# Shaping a minibinder against a bacterial isomerase

A proline sits in a loop of 5-carboxymethyl-2-hydroxymuconate Delta-isomerase from Rhodobacterales, beside alanine-rich helices dotted with acidic side chains. This site was the target of a 63-residue helical minibinder. All structures and binding outcomes here came from computer prediction, not laboratory testing.

Target sequence: MPHIVVEYAGLDLPEGLIEALTEAMAAHPEVPETAVKLRAYRADSFRLLSGETAFVNVTLRLMDTRPEVQHMELADAALAVLETHLPGSCALGVETASIPRSSFRKRGGLSEA

Starting binder: MFSERKRREFERLLEELWYDGGFSESEIIVFMRIFERIERRGDERRYYRLLRLLRRLLRAARQ

Co-folded model of the target and the binder:
């Protein structure tokens, strides 16, 4: 299931960004719509050597059973959301993290043997 | 099974995003691929969700 983790500093997240990120994941036909979960964290301290004054980084946490092309599609969709909502002075990044299915447990689908 | 009208509306939104929304070629390609999967499955709910997303992105880009 996709978890979206937003890490940011140097600005407040614009209105609509969180909604657009979740909608971008839910629009993908391989993503269960009700499984999309997002959380955002502001860093207490940060430093950017680039001269940019803010950053937003998105990690898409995806099961390791998803093919690489889906990681790329979801990451590209998430970046498009960030680019349309955030100023050019904000450093942007999107990455995916593969979560091992073998150790993942959840309610409602406790075992995927 | 998807109507040609649905494909044309999707393509029109991508054109607007290309000209007005600052979409790169790679972004156009990724949404084309997502649409093609939706179209192959006849997934009308995902089609309307995708259109809603693209309209949201276009509004955000125009602000």
């Amino acid at each position: 299931m996709p978890h979206i983790v937003v890490e940011y500093a140097g600005l407040d997240l614009p209105e609509g960004l969180i909604e657009a990120l979740t909608e971008a994941m839910a629009a993908h036909p391989e993503v269960p719509e009700t499984a999309v979960k997002l959380r955002a964290y502001r860093a207490d301290s940060f430093r950017l050597l680039s001269g940019e004054t803010a950053f937003v980084n998105v990690t898409l946490r995806l099961m390791d059973t998803r093919p690489e092309v889906q990681h790329m599609e979801l990451a590209d969709a998430a970046l498009a959301v960030l680019e349309t909502h955030l100023p050019g002075s904000c450093a942007l990044g999107v990455e995916t993290a593969s979560i091992p299915r073998s150790s993942f447990r959840k309610r409602g689908g406790l075992s995927e043997a | 099974m998807f109507s040609e009208r649905k494909r044309r509306e999707f393509e029109r939104l991508l054109e607007e995003l290309w000209y007005d929304g600052g979409f790169s070629e790679s972004e156009i390609i990724v949404f084309m691929r997502i649409f093609e999967r939706i179209e192959r499955r006849g997934d009308e709910r995902r089609y309307y969700r995708l259109l809603r997303l693209l309209r949201r992105l276009l509004r955000a880009a125009r602000q």

The binder met the site mainly through its second and third helices. Each mutant was built on, and compared with, the best design so far, called the reference.

## 1. Position 26

The first mutant put arginine in place of Ser26, a second-helix residue with no steady target contact. Under this mutation, predicted affinity went up. The arginine lay against target Asp76 and formed a salt bridge with it, probably because it had the reach and charge that serine lacked. This mutant became the reference.

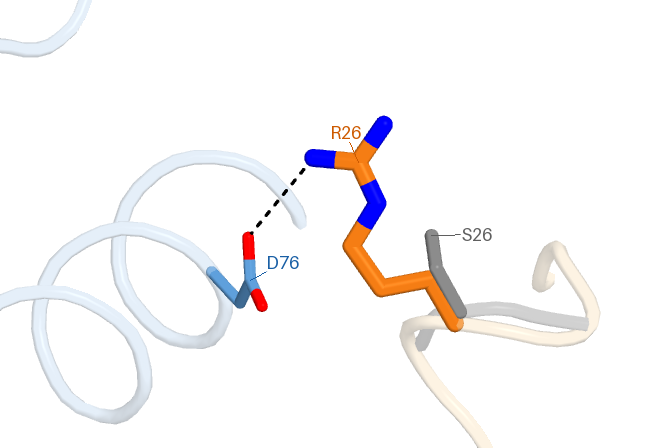
Arginine (orange) in place of binder Ser26 (gray), with target Asp76 (blue). The close-ups each come from a single predicted structure, whose polar contacts are dashed; the description keeps to bonds found in a majority of the models.

## 2. Position 46

Glutamate went in place of Arg46, on the third helix. The arginine had hydrogen-bonded to the backbone of target Ala26, His28 and Val31, touched Pro29 and paired with Glu33. Modelled binding deteriorated sharply, and no reliable pose emerged. Glutamate cannot donate hydrogen bonds to backbone carbonyls, and its charge probably repelled target Glu33.

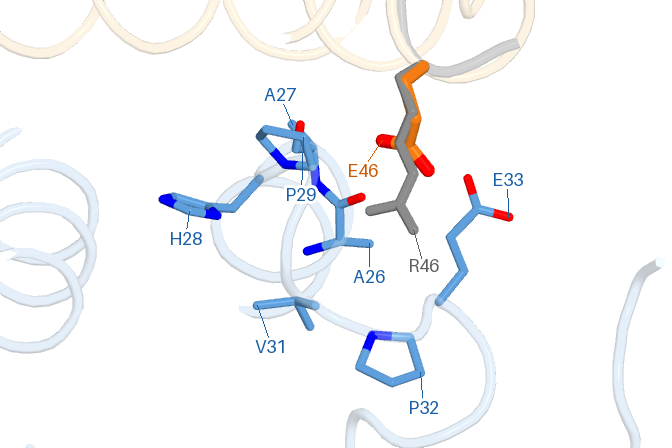
Glutamate in place of Arg46, overlaid on the reference pose by target Ala26, His28, Val31 and Glu33.

## 3. Position 38

Next came lysine in place of Ile38, which had rested on target Pro29 from the second helix. In silico, affinity fell far below that of the reference, and the placement became uncertain. A proline ring offers a nonpolar surface, likely a poor partner for a charged side chain.

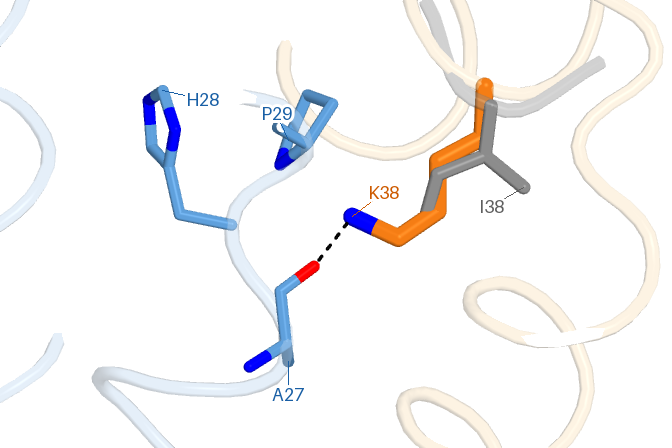
Lysine in place of Ile38, near target Ala27, His28 and Pro29.

## 4. Positions 34 and 50

This mutant had threonine in place of Ile34 and valine in place of Leu50, which had leaned on target His28 and Ala27, respectively. All told, it was predicted to bind much more weakly. The pose shifted: Thr34 only grazed target Glu23 and Ala27, while Val50 met target Glu23. Shortening both side chains may have left the interface underfilled, though neither mutation was tested alone.

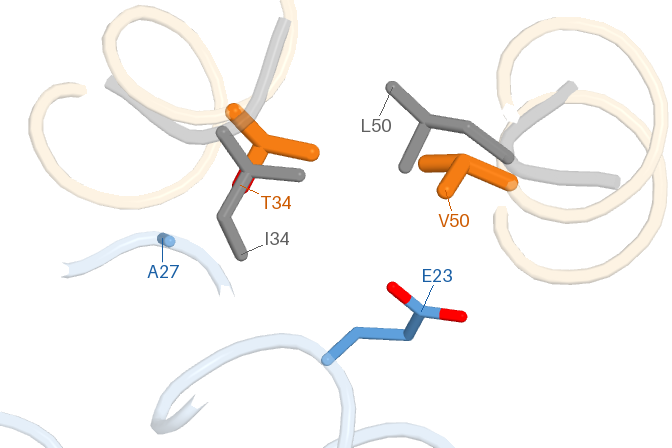
Threonine in place of Ile34 and valine in place of Leu50, with target Glu23 and Ala27 and the old binder overlaid on the new pose.

## 5. Positions 46 and 56

Lysine went in place of Arg46, the hydrogen-bond donor to the target loop, and methionine in place of Arg56, which had touched target Ala20. Together they stabilized the modelled complex.

Lys46 kept the backbone hydrogen bonds and lay against target His28 and Pro29, but gave up the salt bridge to Glu33. Met56 spread across target Glu19, Ala20 and Glu23. The backbone bonds therefore seemed to matter more than that salt bridge, although the gain could not be assigned to either mutation. Both entered the reference.

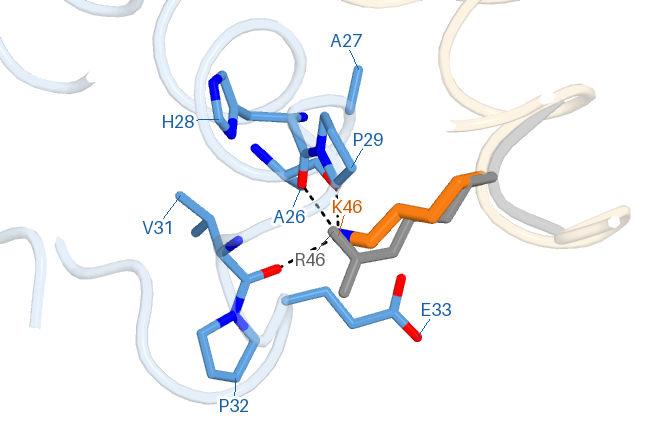
Lysine in place of Arg46, with target Ala26, His28, Pro29, Val31 and Glu33.

## 6. Position 37

Proline was put in place of Arg37, a second-helix residue that had touched target Pro29 and formed a salt bridge with Glu73. Under this mutation, predicted affinity dropped steeply, leaving no dependable pose. Proline cannot supply that ion pair, and it may also have distorted the helix.

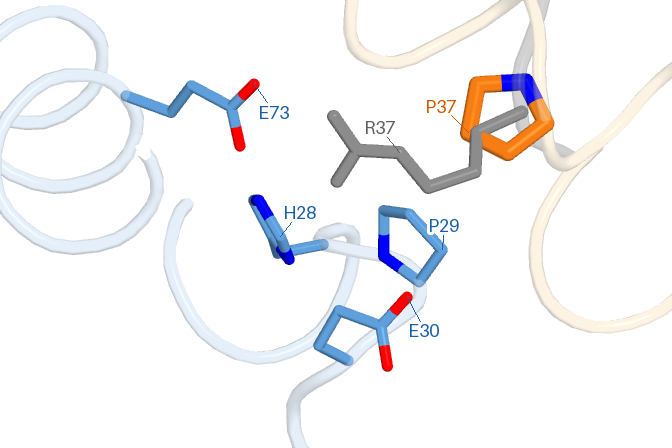
Proline in place of Arg37, overlaid on the reference pose by target Pro29, Glu30 and Glu73.

## 7. Positions 34 and 49

Leucine went in place of both Ile34, the neighbor of target His28, and Arg49. From the third helix, that arginine had stretched across target Ala26 and Ala27 and paired with Glu23 and Glu33. Computed binding deteriorated greatly, with no settled pose. A shorter, branched side chain may have fitted the arginine's space badly, but the mutation at 34 could also have been responsible.

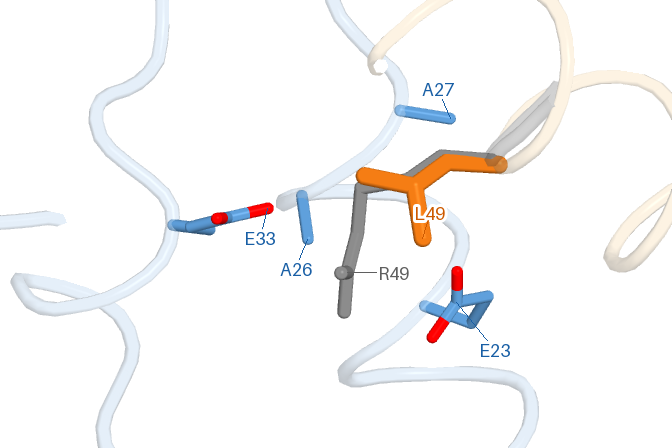
Leucine in place of Arg49, overlaid on the reference pose by target Glu23, Ala26, Ala27 and Glu33.

## 8. Positions 53 and 57

This mutant carried arginine in place of Leu53 and tyrosine in place of Leu57, a turn apart on the third helix. The first leucine had contacted target Glu23 and Ala24, the second Val81. In silico, affinity declined drastically relative to the reference, and the binder could not be placed with confidence. Larger, more polar side chains plausibly crowded this mostly nonpolar patch.

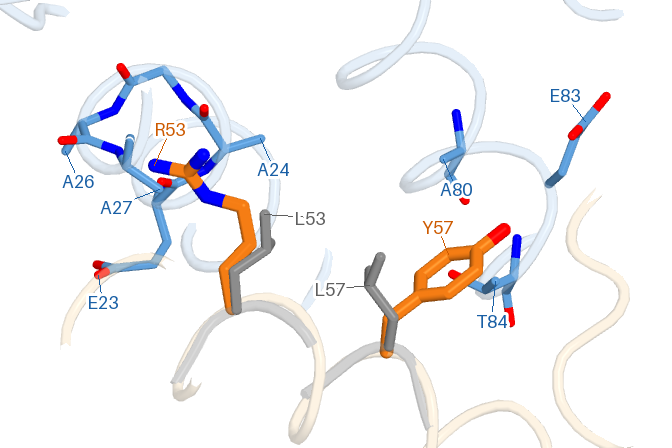
Arginine in place of Leu53 and tyrosine in place of Leu57, overlaid on the reference pose by target Glu23, Ala24, Ala80 and Thr84.

## 9. Positions 34 and 52

Methionine went in place of Ile34, beside target His28, and alanine in place of Arg52, which had paired with target Glu23. Overall, this mutant was expected to bind about as well as the reference, which was retained. Met34 reached target Ala27, His28 and Pro29, while Ala52 made no lasting contact. Either both mutations mattered little, or broader packing offset the lost salt bridge.

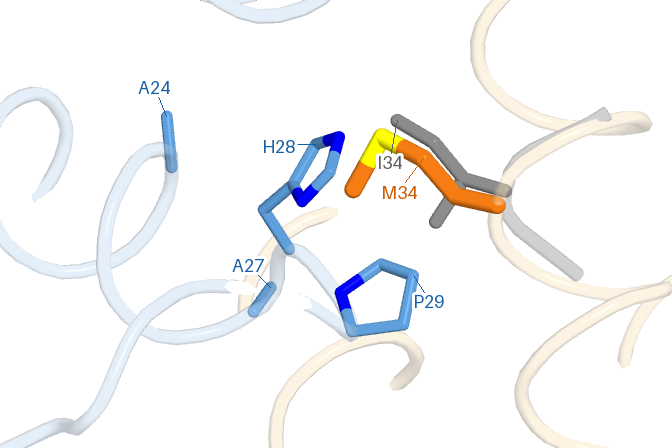
Methionine in place of Ile34, with target Ala24, Ala27, His28 and Pro29.

## 10. Positions 53 and 60

Tyrosine was put in place of Leu53, which had met target Glu23 and Ala24, and histidine in place of Ala60, which had sat against target Thr84 and His85. The pair destabilized the predicted complex.

Tyr53 hydrogen-bonded to the backbone of target Ala77, and His60 to target His85 and the Glu15 backbone. However, binder Glu27 and Phe31 came away from target Ala80, and binder Arg26 stopped resting on Asp76. The rings may have made their new contacts at the cost of a close fit elsewhere.

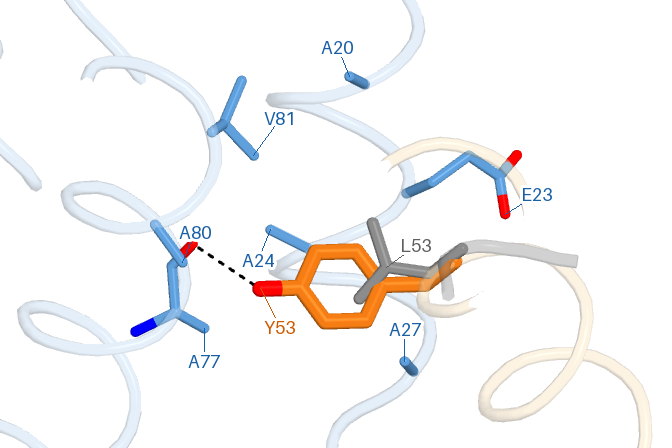
Tyrosine in place of Leu53, with target Glu23, Ala24, Ala27 and Ala77.

## 11. Position 38

Here leucine stood in place of Ile38, the partner of target Pro29. Under this mutation, modelled affinity held steady, and the reference stayed as it was. Leucine covered the same proline. Set beside the lysine mutant, this suggested that nonpolar character counted for more than exact branching.

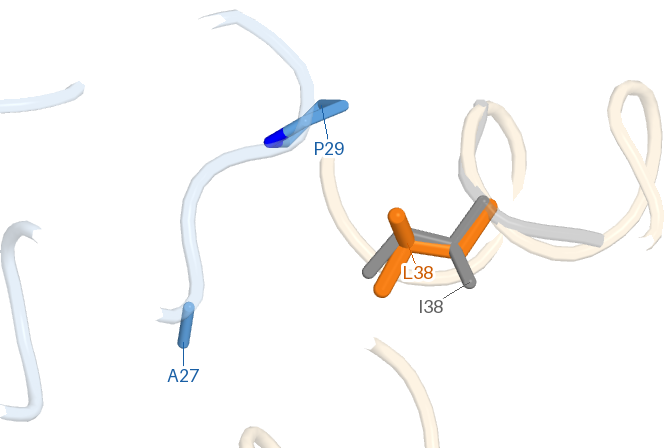
Leucine in place of Ile38, with target Ala27 and Pro29.

## 12. Position 60

Proline went in place of Ala60, which had touched target Thr84 and His85 near the end of the third helix. Predicted binding deteriorated. Pro60 retained only the His85 contact, and binder Phe23 and Phe31 lost hold of target Ala80. Proline lacks the amide hydrogen that a helix uses, so a local distortion may have altered the binder's seating.

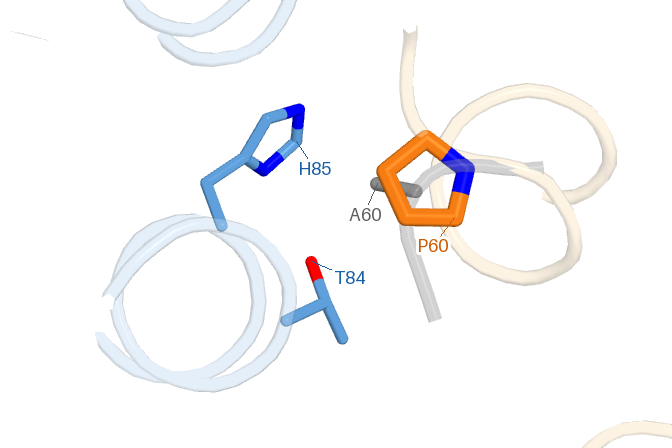
Proline in place of Ala60, with target Thr84 and His85.

## 13. Position 49

This mutant had tyrosine in place of Arg49, which had spanned target Glu23, Ala26, Ala27 and Glu33. In silico, its affinity sank well below that of the reference, with no trustworthy pose. A broad, rigid ring probably could not follow the path that the slender arginine took over the alanines.

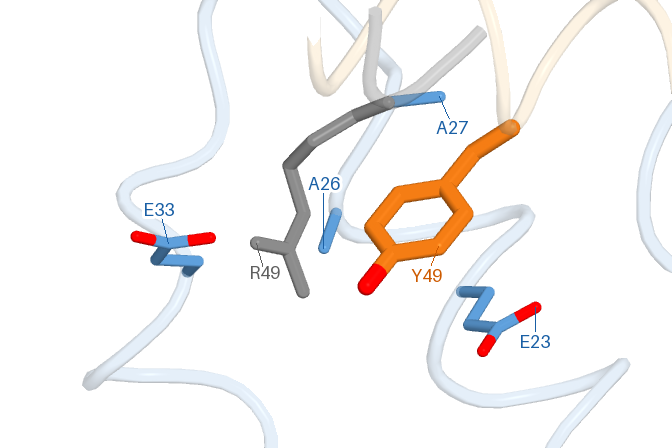
Tyrosine in place of Arg49, near target Glu23, Ala26, Ala27 and Glu33.

## 14. Positions 31 and 50

Tyrosine went in place of Phe31, which had covered target Ala77 and Ala80 from the second helix, and threonine in place of Leu50, which had rested on target Ala27. On balance, the mutant was predicted to bind more weakly. Tyr31 merely brushed target Ala77, while Thr50 hydrogen-bonded to the target's Ala27 backbone. That bond apparently did not repay the nonpolar packing lost across the pair.

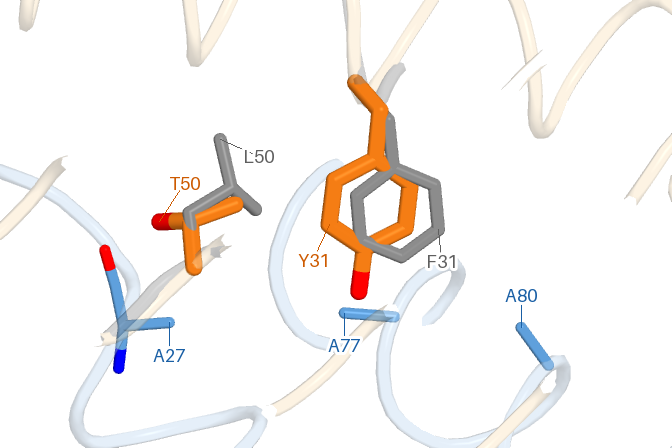
Tyrosine in place of Phe31 and threonine in place of Leu50, with target Ala27, Ala77 and Ala80.

## 15. Position 37

Leucine was put in place of Arg37, the link to target Pro29 and Glu73. The mutation severely destabilized the computed complex, and no clear pose remained. Because leucine suits helices, backbone distortion alone could not explain both results at this position. Arginine's charge and reach were the likelier missing ingredients.

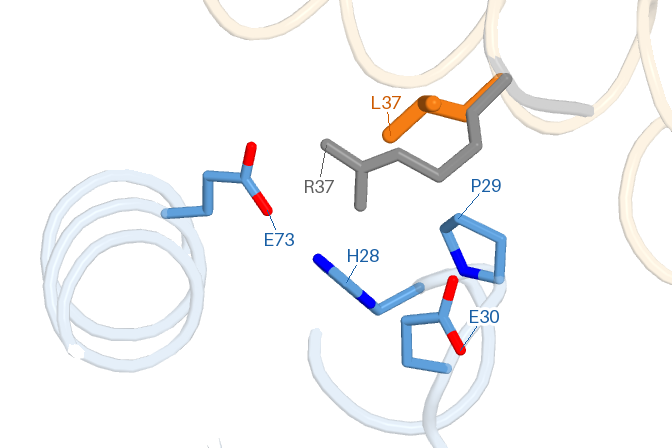
Leucine in place of Arg37, overlaid on the reference pose by target Pro29, Glu30 and Glu73.

## 16. Positions 49 and 53

Glutamate went in place of Arg49, which had bridged target Glu23 and Glu33, and isoleucine in place of Leu53, which had contacted target Glu23 and Ala24. Under these mutations, predicted affinity went down heavily, and the pose was unresolved. An acid between the target's glutamates probably met repulsion, though the isoleucine may have contributed too.

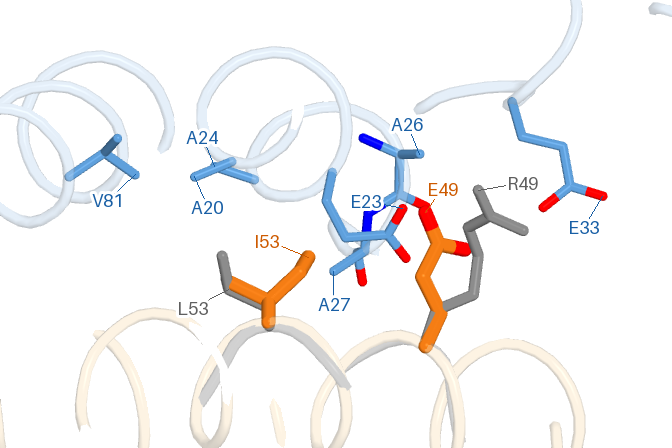
Glutamate in place of Arg49 and isoleucine in place of Leu53, overlaid on the reference pose by target Glu23, Ala24 and Glu33.

## 17. Positions 30 and 57

This mutant had threonine in place of Val30, a second-helix residue against target Asp76, and methionine in place of Leu57, against target Val81. Modelled binding improved.

Thr30 hydrogen-bonded to target Asp76 and touched Glu73. Met57 extended over target Ala80, Val81 and Thr84, and binder Ala61 gained a backbone hydrogen bond with that threonine. Adding a hydroxyl at valine's size likely suited the acid, while flexible methionine could mold to the helix surface. Their separate shares were unknown, and both joined the reference.

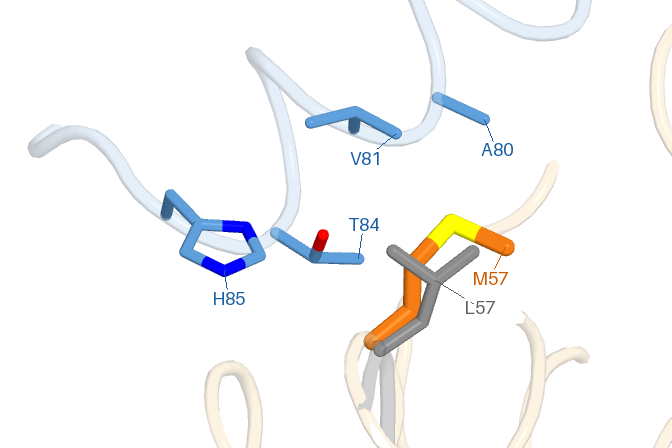
Methionine in place of Leu57, with target Ala80, Val81, Thr84 and His85.

## 18. Positions 41 and 49

Lysine went in place of Arg41, the second-helix partner of target Glu30, and methionine in place of Arg49, which had paired with target Glu23 and lain across Ala26, Ala27 and Glu33. In silico, affinity was on par with the reference, so neither mutation was kept.

Lys41 preserved its salt bridge. Met49 lost the ion pair but maintained the packing, suggesting that a long, unbranched shape mattered more there than positive charge.

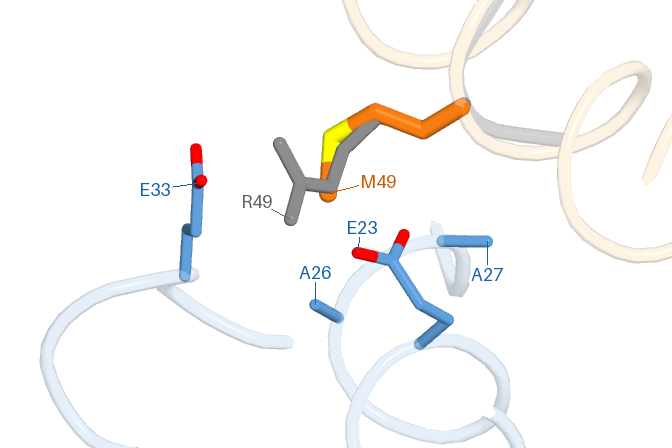
Methionine in place of Arg49, with target Glu23, Ala26, Ala27 and Glu33.

## The resulting design

The best design was mutant 17, which carried Arg26, Thr30, Lys46, Met56 and Met57. It had a confidently modelled interface and was predicted to bind far better than the starting binder.

Final binder: MFSERKRREFERLLEELWYDGGFSEREIITFMRIFERIERRGDERKYYRLLRLLRMMLRAARQ

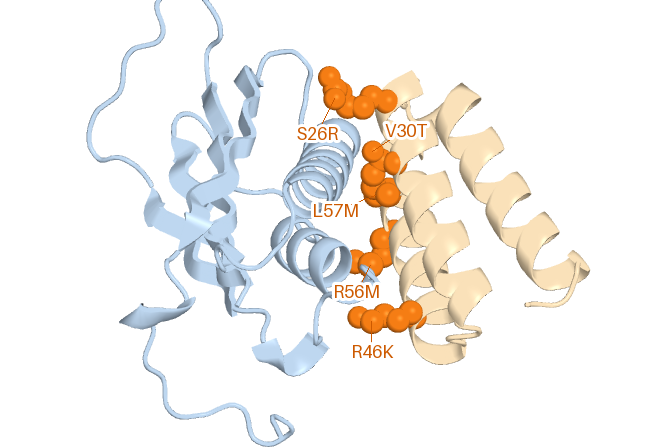
The whole final complex, with the target pale blue, the binder pale orange and the side chains that differ from the start as orange spheres.

## What the predictions favor

Around the target's Pro29 loop, the predictions favored lysine or arginine at binder position 46 to hydrogen-bond with the backbone, and isoleucine or leucine at 38 to cover the proline. They also favored arginine at 37, reaching target Glu73. Target Asp76 was well served by binder Arg26 and Thr30.

Over the target's alanines and Val81, the preferred binder side chains were largely nonpolar: phenylalanine at 31, isoleucine or methionine at 34, leucine at 50 and 53, and methionine at 56 and 57. Position 49 suited a long, flexible arginine or methionine, and 60 a small alanine. Much of this evidence came from paired mutations, so the individual preferences remain tentative.

The predictions argued against acids at binder positions 46 and 49, lysine at 38, and proline at 37 or 60. They also disfavored smaller side chains at 34 and 50, and tyrosine at any interface position where it was tried. New hydrogen bonds accompanied a predicted gain only when the surrounding packing largely survived.